# Tuning a nanobody against a cysteine-rich CPCC domain protein

The target is a cysteine-rich CPCC domain-containing protein from Alphaproteobacteria, possibly just one domain of it: MEDPRQFNIENGQGLLLCPSCGFPGYSDKPAYDERGGIVGTTICSCCLWEPGFDDDQLASVNAGDTILQSLKNYRAKLGTLQLGQGGRDRRPKDFNVERQLSVLFAIAPHVR

The starting binder is a nanobody of 112 residues: EVQLVESGGGLVQAGGSLRLSCVASGISVRESELAWYRQPPGNERDWVATILKRQIEYADSVKGRFTVSRDNAKNTLYLQMNSLEPEDTATYYCWDDANEIWGQGTLVTVSS

Folding the sequences together gives this model.
């Protein structure tokens, strides 16, 4: 029904965008195949979204959710998300999640 | 407040196995970047393994013998230690990277 490959979103510079927050370059290769998120491909350094983990339908927190629904649920928490200190935070100094999401939704309205 | 409580340490013969637990409160083990460290007697703390979502990394000295896992329902991180050697003798600590919090530690003694 849902084709997970639709969540591989590229901007005009050929950078893959995080389908949760829109962070450009969150993955160096497509993180979704026909079966879903490819575990072990990436964790977004902006919002910590992990394809295949945060949208795993078998996890109790995602029970019965499509990938899109999991993205919407995760995105609702972006304003309060606390990032780790282990060098994974690659957000720019002028980071603005609302602006970043606007760009994402313009390129990929299907993930809104 | 964040708290980490390790347990499961004890005396074990070389070649034996032991499972350590780290029960967390104030954070989600599913979402958090957590690590195991160990401190051999009279030495510095050495990194053992790190888990963030589905990404797990191990120190070379423990690869193939130690396995990190979690039980999200119990909010507990595990370290399964197999093929134990006397040089694995140490106090083992759980670490929360985002909050920079250590547990109290649990002592593992491997006798020859």
């Amino acid at each position: 029904m849902e084709d997970p490959r639709q969540f591989n979103i590229e901007n005009g510079q050929g950078l893959l965008l995080c389908p949760s927050c829109g962070f450009p370059g969150y993955s160096d290769k497509p993180a979704y195949d026909e079966r879903g998120g490819i575990v072990g491909t990436t964790i977004c350094s902006c919002c910590l979204w992990e394809p295949g983990f945060d949208d795993d339908q078998l996890a109790s927190v995602n029970a019965g959710d499509t990938i899109l629904q999991s993205l919407k649920n995760y995105r609702a928490k972006l304003g309060t998300l606390q990032l780790g200190q282990g060098g994974r935070d690659r957000r720019p100094k002028d980071f603005n999640v609302e602006r970043q999401l606007s760009v994402l939704f313009a390129i990929a309205p299907h993930v809104r | 407040e964040v708290q980490l409580v390790e347990s499961g340490g004890g005396l074990v013969q070389a070649g034996g196995s032991l499972r350590l637990s780290c029960v967390a409160s104030g954070i989600s083990v599913r979402e958090s970047e957590l690590a195991w460290y160990r401190q051999p007697p009279g030495n510095e703390r050495d990194w053992v393994a790190t888990i963030l979502k589905r990404q797990i990394e191990y120190a070379d000295s423990v690869k193939g013998r130690f396995t990190v896992s979690r039980d999200n329902a119990k909010n507990t991180l595990y370290l399964q230690m197999n093929s134990l050697e006397p040089e694995d003798t140490a106090t083992y600590y759980c670490w929360d990277d985002a909050n920079e919090i250590w547990g109290q530690g649990t002592l593992v003694t491997v006798s020859s």

The site on the target consists mostly of loops. These present hydrophobic side chains (Val39, Ile43, Leu48, Phe53, Val61) alongside acidic ones (Glu50, Asp54, Asp56), while helices contribute Tyr74, Lys77, Gln82 and Arg90. The nanobody approaches with its three binding loops, CDR1, CDR2 and CDR3. Numbering is sequential along each chain and follows no antibody scheme.

All structures and binding effects here are computed, and only experiments could confirm them. Each design is made from, and compared with, the best one so far, called the template. Residues belong to the binder unless assigned to the target.

## Design 1: arginine in place of Gln55

Gln55, in CDR2, rests against the target's Ile43. As long as arginine is included here, the binder is predicted to outbind the starting design, and this version becomes the template.

Arginine keeps the Ile43 contact, and neighbouring Arg54 now lies against the target's Glu50. A long side chain can cover a hydrophobic residue while leaving its polar tip in water. That tip is near the target's like-charged Arg90, however, so the contacts explain the gain only partly.

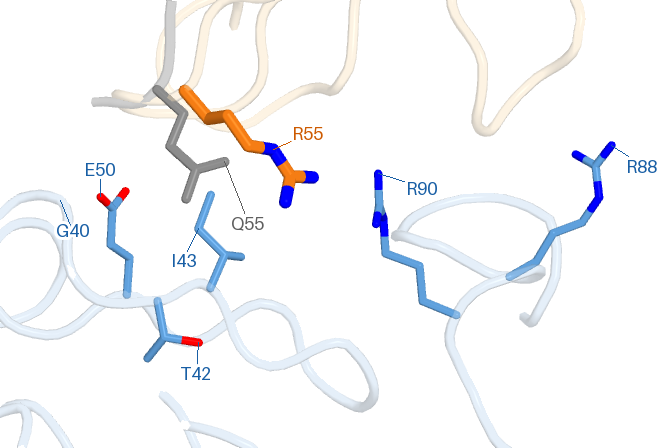
Arginine in place of Gln55 near target Ile43, Glu50 and Arg90, with the old side chain gray, the new one orange and target residues blue. Here and below, any dashes link polar atoms that lie close in one sampled model; the description keeps to bonds found in a majority of the models.

## Design 2: glycine in place of Arg54

Arg54 lies against the target's Val39, Glu50 and Phe53, forms a salt bridge with its Asp56, and hydrogen-bonds to its Glu50 through the binder's backbone. If glycine is tested here, it should come out ahead of the template. The mutation is carried forward.

Only the backbone hydrogen bond remains. Perhaps holding a large, flexible side chain still costs more than its contacts repay, or glycine lets the loop settle more easily. A salt bridge in a model does not guarantee that a residue helps.

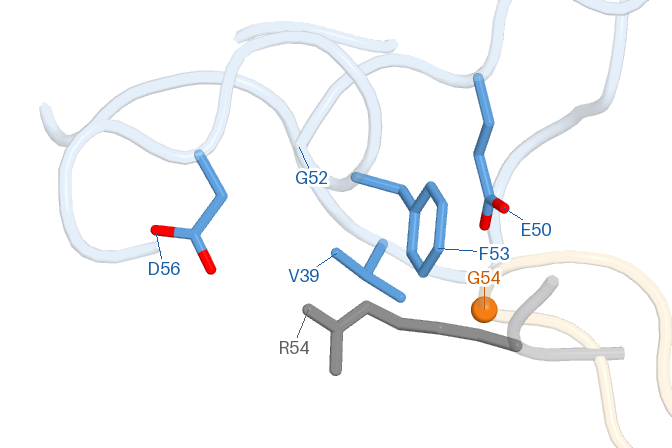
Glycine in place of Arg54, with target Val39, Glu50, Phe53 and Asp56.

## Design 3: lysine in place of Arg30, isoleucine in place of Leu52

Arg30, in CDR1, leans on the target's Phe53 and hydrogen-bonds to its backbone. Leu52, in CDR2, sits against the target's Ile43. This pair of mutations is likely a major setback, and the template stays.

The variant cannot be placed reliably on the target. Both mutations look conservative, but lysine lacks arginine's flat guanidinium group, and isoleucine branches closer to the backbone than leucine. Either or both could be responsible.

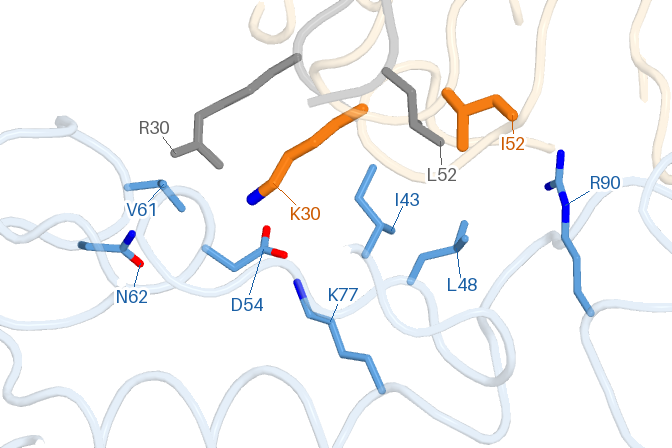
Lysine in place of Arg30 and isoleucine in place of Leu52, with target Ile43, Leu48, Asp54 and Val61.

## Design 4: alanine in place of Glu31

Glu31, in CDR1, sits close to the target's Asp54, which carries the same negative charge. The complex with the alanine variant is likely much looser than with the template, so glutamate is retained.

Ala31 makes no lasting contact with the target. Removing a repulsion would ordinarily help, and the contacts do not explain this loss. The glutamate may support the shape of its loop or the arrangement of nearby charges.

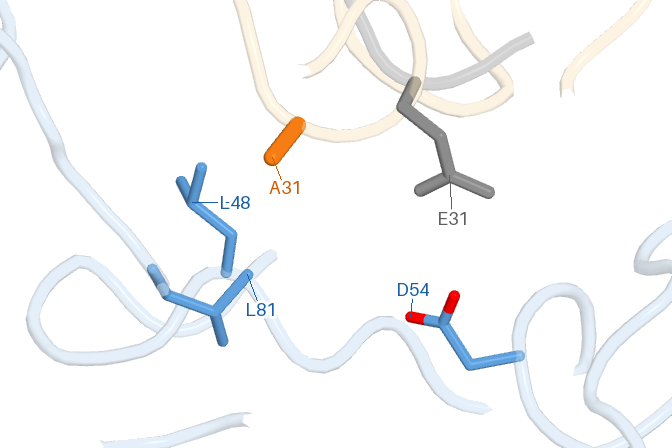
Alanine in place of Glu31, with target Leu48, Asp54 and Leu81.

## Design 5: tyrosine in place of Arg30, serine in place of Asp97

Arg30 engages the target's Phe53, while Asp97, in CDR3, hydrogen-bonds to the backbone of the target's Gly86. The combined change is predicted to hurt binding severely and is dropped.

Tyr30 still lies against Phe53, and Ser97 only grazes the target's Gly87, so both hydrogen bonds are gone. Glu31 gains a salt bridge with the target's Lys77 and Leu52 reaches its Leu48, apparently without making up the difference. The loss cannot be assigned to one mutation.

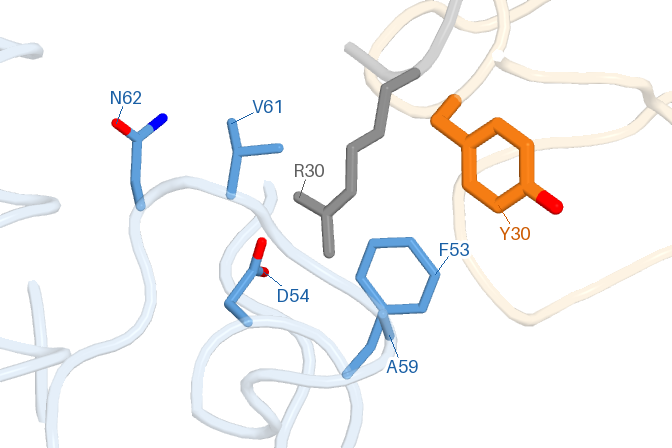
Tyrosine in place of Arg30, with target Phe53, Ala59 and Val61.

## Design 6: glutamine in place of Glu33

Glu33, in CDR1, makes only a glancing contact with the target's Arg88 in this template. The predicted consequence of glutamine for complex formation is no real difference, and the template is unchanged.

Gln33 has no persistent partner on the target. Glutamine keeps the size of glutamate without the charge, which suggests that this charge contributes little here.

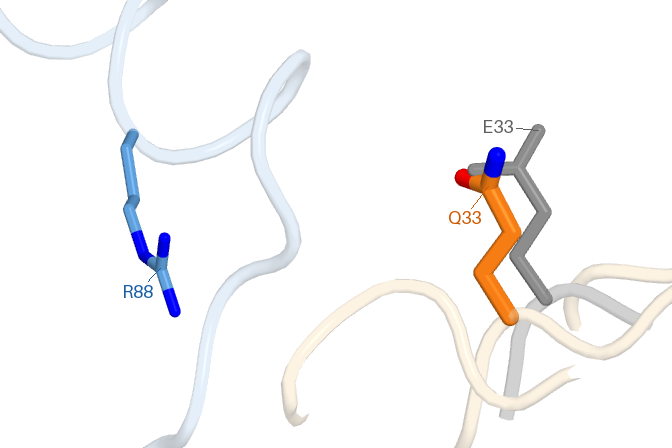
Glutamine in place of Glu33, with target Arg88.

## Design 7: tryptophan in place of Arg30

Arg30 touches the target's Phe53 and donates a hydrogen bond to its backbone. With tryptophan here, the binder is expected to underperform the template by a wide margin, so arginine stays.

Trp30 lies against the target's Phe53 and Ala59, and hydrogen-bonds to the backbone of Ala59 instead. Glu31 leaves the target's Asp54 for a hydrogen bond with its Asn62 and a salt bridge with its Lys77. The interface looks richer, yet these contacts seem a poor substitute for the arrangement that arginine holds.

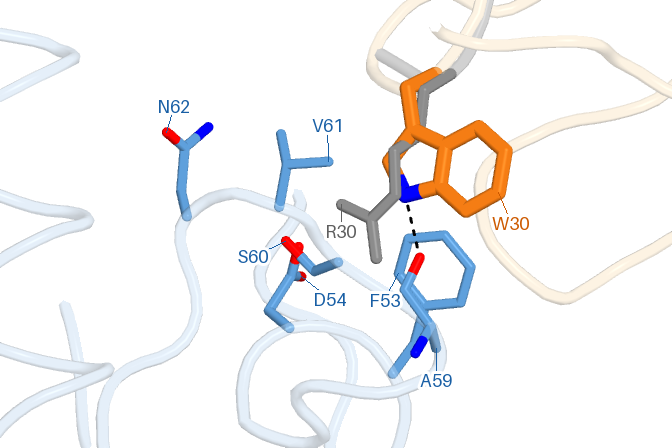
Tryptophan in place of Arg30, with target Phe53, Ala59 and Asn62.

## Design 8: tyrosine in place of Lys53

Lys53, in CDR2, runs along the target's Glu50, Phe53 and Asp54. Its amino group forms a salt bridge with that Asp54 and hydrogen-bonds to the target's Tyr74 and Leu48 backbone. Tyrosine here should come out far behind the template and is not kept.

No dependable bound arrangement emerges. Lysine's slender chain delivers a positive charge to a cluster of oxygen atoms, something a broad, neutral ring probably cannot imitate.

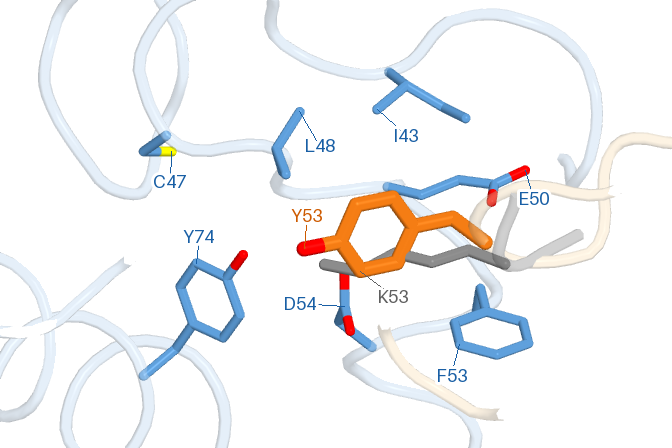
Tyrosine in place of Lys53, laid onto the template's pose, with target Leu48, Glu50, Phe53, Asp54 and Tyr74.

## Design 9: leucine in place of Arg55

Arg55 rests on the target's Ile43, now with the target's like-charged Arg88 nearby. Leucine is likely a setback, and the template keeps arginine.

Leu55 only brushes Ile43. Pairing two hydrophobic residues while removing a repulsion sounds attractive, but this position may be exposed enough to prefer a side chain with a polar end.

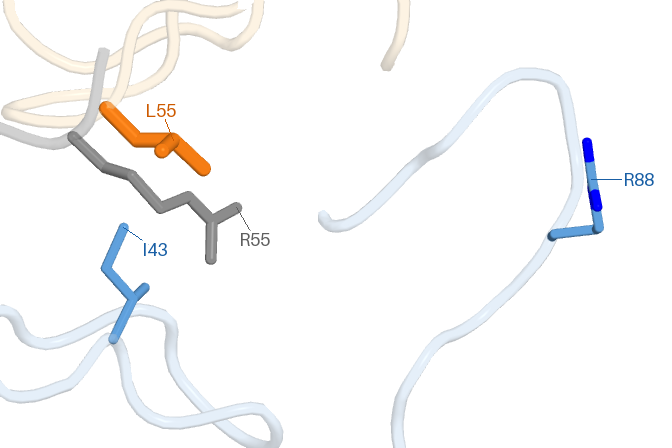
Leucine in place of Arg55, with target Ile43 and Arg88.

## Design 10: leucine in place of Arg30

Arg30 offers the target's Phe53 both a surface to rest on and a backbone hydrogen bond. The complex bearing leucine is likely far looser than with the template, and the mutation is discarded.

Leu30 preserves the contact with Phe53 but has no side-chain donor for the hydrogen bond. Hydrophobic contact alone appears insufficient here.

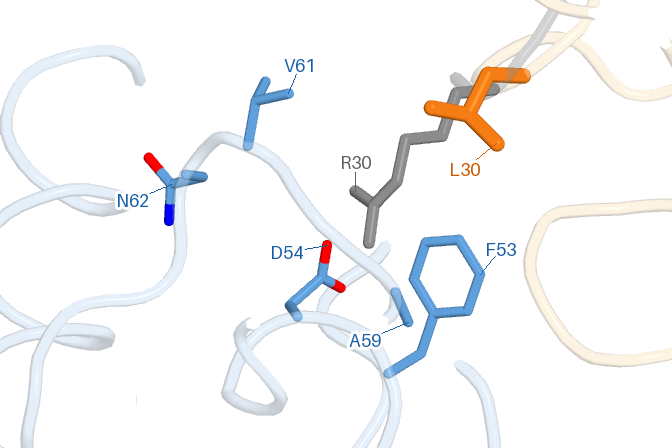
Leucine in place of Arg30, with target Phe53, Asp54 and Val61.

## Design 11: methionine in place of Arg30

The template again has Arg30 against the target's Phe53, bonded to its backbone. The change to methionine is predicted to hurt binding, so it is not adopted.

Met30 scarcely reaches Phe53, and Glu31 again pairs with the target's Lys77. The loss is milder than with leucine or tryptophan, possibly because an unbranched, flexible chain is easier to accommodate. Like them, it fails to supply the hydrogen bond to the Phe53 backbone.

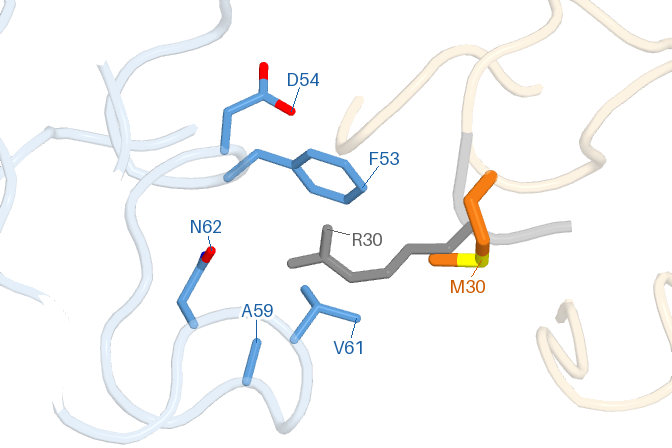
Methionine in place of Arg30, with target Phe53, Asp54 and Val61.

## Design 12: valine in place of Lys53

Lys53 links the target's Asp54, Tyr74 and Leu48 backbone through its charged tip. For valine, the computed consequence is a large loss in binding, and lysine remains.

As with tyrosine, the model finds no convincing way to seat the binder. A large neutral residue and a small one both fare badly, which suggests that the site needs lysine's combination of reach and charge.

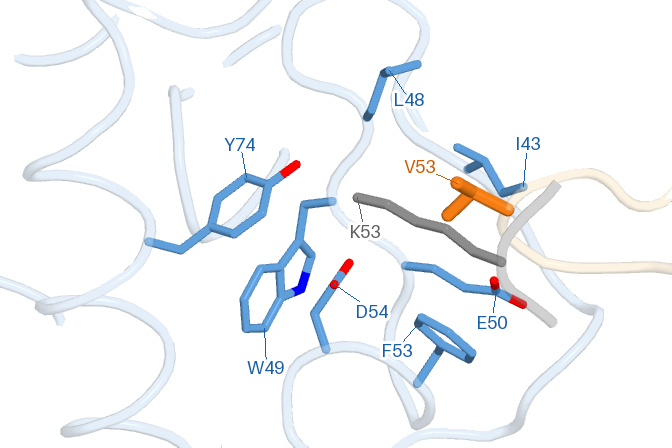
Valine in place of Lys53, laid onto the template's pose, with target Leu48, Glu50, Asp54 and Tyr74.

## Design 13: serine in place of Gly54, asparagine in place of Asp97

Gly54 hydrogen-bonds through its backbone to the target's Glu50, and Asp97 bonds to the backbone of the target's Gly86. With both mutations included, the binder is predicted to outbind the template. Both are carried forward.

Ser54 keeps the backbone bond and adds one from its hydroxyl to Glu50, with little extra bulk. Asn97 gives up the aspartate's hydrogen bond and only skims the target's Gly86 and Arg90. Serine's new bond is a plausible source of the gain, but neither mutation is tested alone.

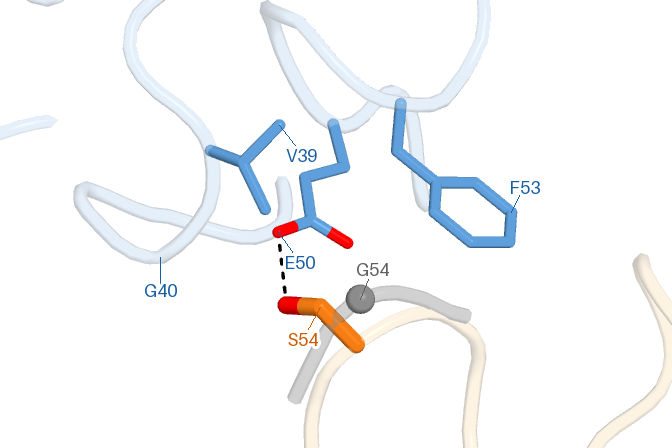
Serine in place of Gly54, with target Val39, Glu50 and Phe53.

## Design 14: tyrosine in place of Asn97, arginine in place of Asn99

Both asparagines are in CDR3 and touch the target lightly, Asn97 at its Gly86 and Arg90, and Asn99 at its Gln82. If this pair of mutations is tested, it should come out about level with the template, which stays.

Tyr97 lies against the target's Arg88, while Arg99 rests on its Gln82 and hydrogen-bonds to it. These contacts may only just repay the cost of ordering larger side chains, or the two mutations may offset each other.

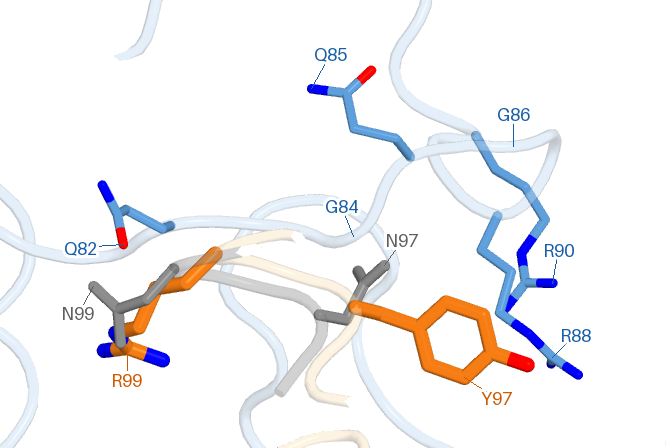
Tyrosine in place of Asn97 and arginine in place of Asn99, with target Gln82, Gly86, Arg88 and Arg90.

## Design 15: threonine in place of Asn99

Asn99 makes a faint contact with the target's Gln82. Threonine is likely a wash, and asparagine is retained.

Thr99 touches Gln82 just as lightly. Exchanging small polar residues probably matters little at such a loosely engaged position.

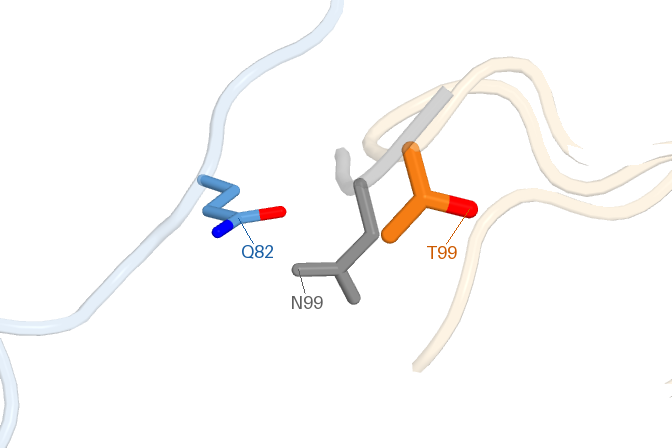
Threonine in place of Asn99, with target Gln82.

## Design 16: histidine in place of Arg55

Arg55 lies across the target's Ile43. The complex bearing histidine is likely little different from that with the template, so arginine stays.

His55 only grazes Ile43, as leucine did, yet avoids leucine's predicted loss. Contact with Ile43 therefore cannot be the whole explanation. Polarity may help, although the starting glutamine is also polar and does less well than arginine.

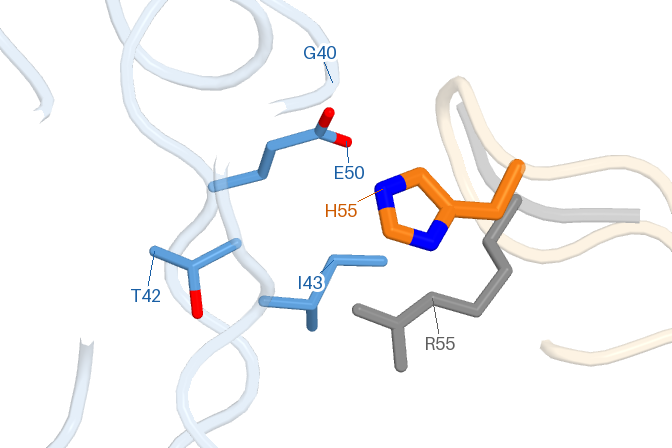
Histidine in place of Arg55, with target Thr42, Ile43 and Glu50.

## Design 17: serine in place of Leu52

Leu52 nestles against the target's Ile43 and Leu48. The change to serine is predicted to hurt binding greatly and is not kept.

The variant has no trustworthy placement on the target. Serine is probably too short and polar to cover this hydrophobic patch. The isoleucine in design 3 hints that shape also matters, though Arg30 changed there too.

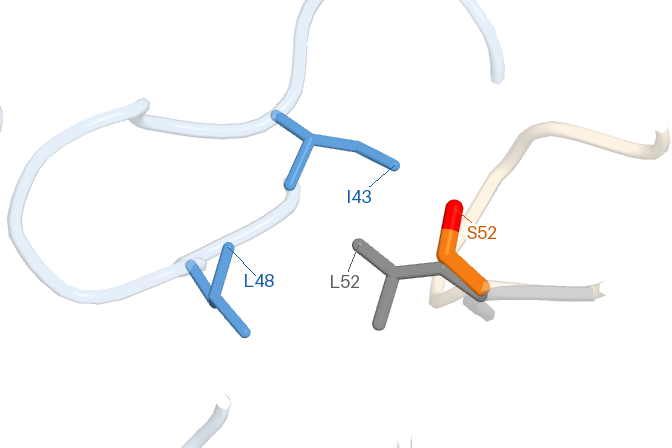
Serine in place of Leu52, laid onto the template's pose, with target Ile43 and Leu48.

## The best design and what the target wants

Design 13 is the best overall, with serine in place of Arg54, arginine in place of Gln55 and asparagine in place of Asp97. It is predicted to bind far better than the starting nanobody, and its interface is modelled with confidence.

Its sequence is: EVQLVESGGGLVQAGGSLRLSCVASGISVRESELAWYRQPPGNERDWVATILKSRIEYADSVKGRFTVSRDNAKNTLYLQMNSLEPEDTATYYCWDNANEIWGQGTLVTVSS

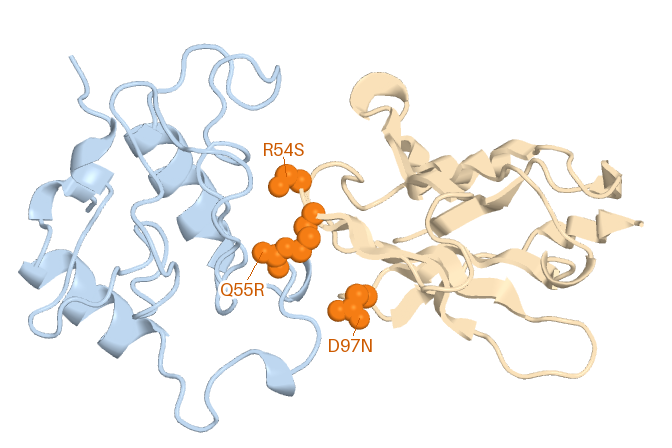
The whole final complex, with the target pale blue, the binder pale orange and side chains that differ from the start as orange spheres.

The predictions favor an interface carried by Lys53, Arg30 and Leu52. Position 53 needs a long, positive side chain to reach the target's Asp54, Tyr74 and Leu48 backbone. Position 30 favors arginine, which lies against the target's Phe53 and Val61 while bonding to the Phe53 backbone. Position 52 favors leucine over the target's hydrophobic Ile43 and Leu48. Glu31 is also worth keeping, despite its like-charged neighbour.

Beside this core, the models prefer a small residue at 54, glycine or serine, bonding to the target's Glu50, and arginine or histidine at 55. Positions 33, 97 and 99 appear more tolerant, even though Glu33 forms a salt bridge with the target's Arg90 in the final model; position 97 is only ever changed together with another.

The predictions argue against aromatic or aliphatic replacements at 30 and 53, alanine at 31, a small polar residue at 52, arginine at 54 and leucine at 55. On this target, preserving a few well-placed contacts appears to matter more than adding new ones.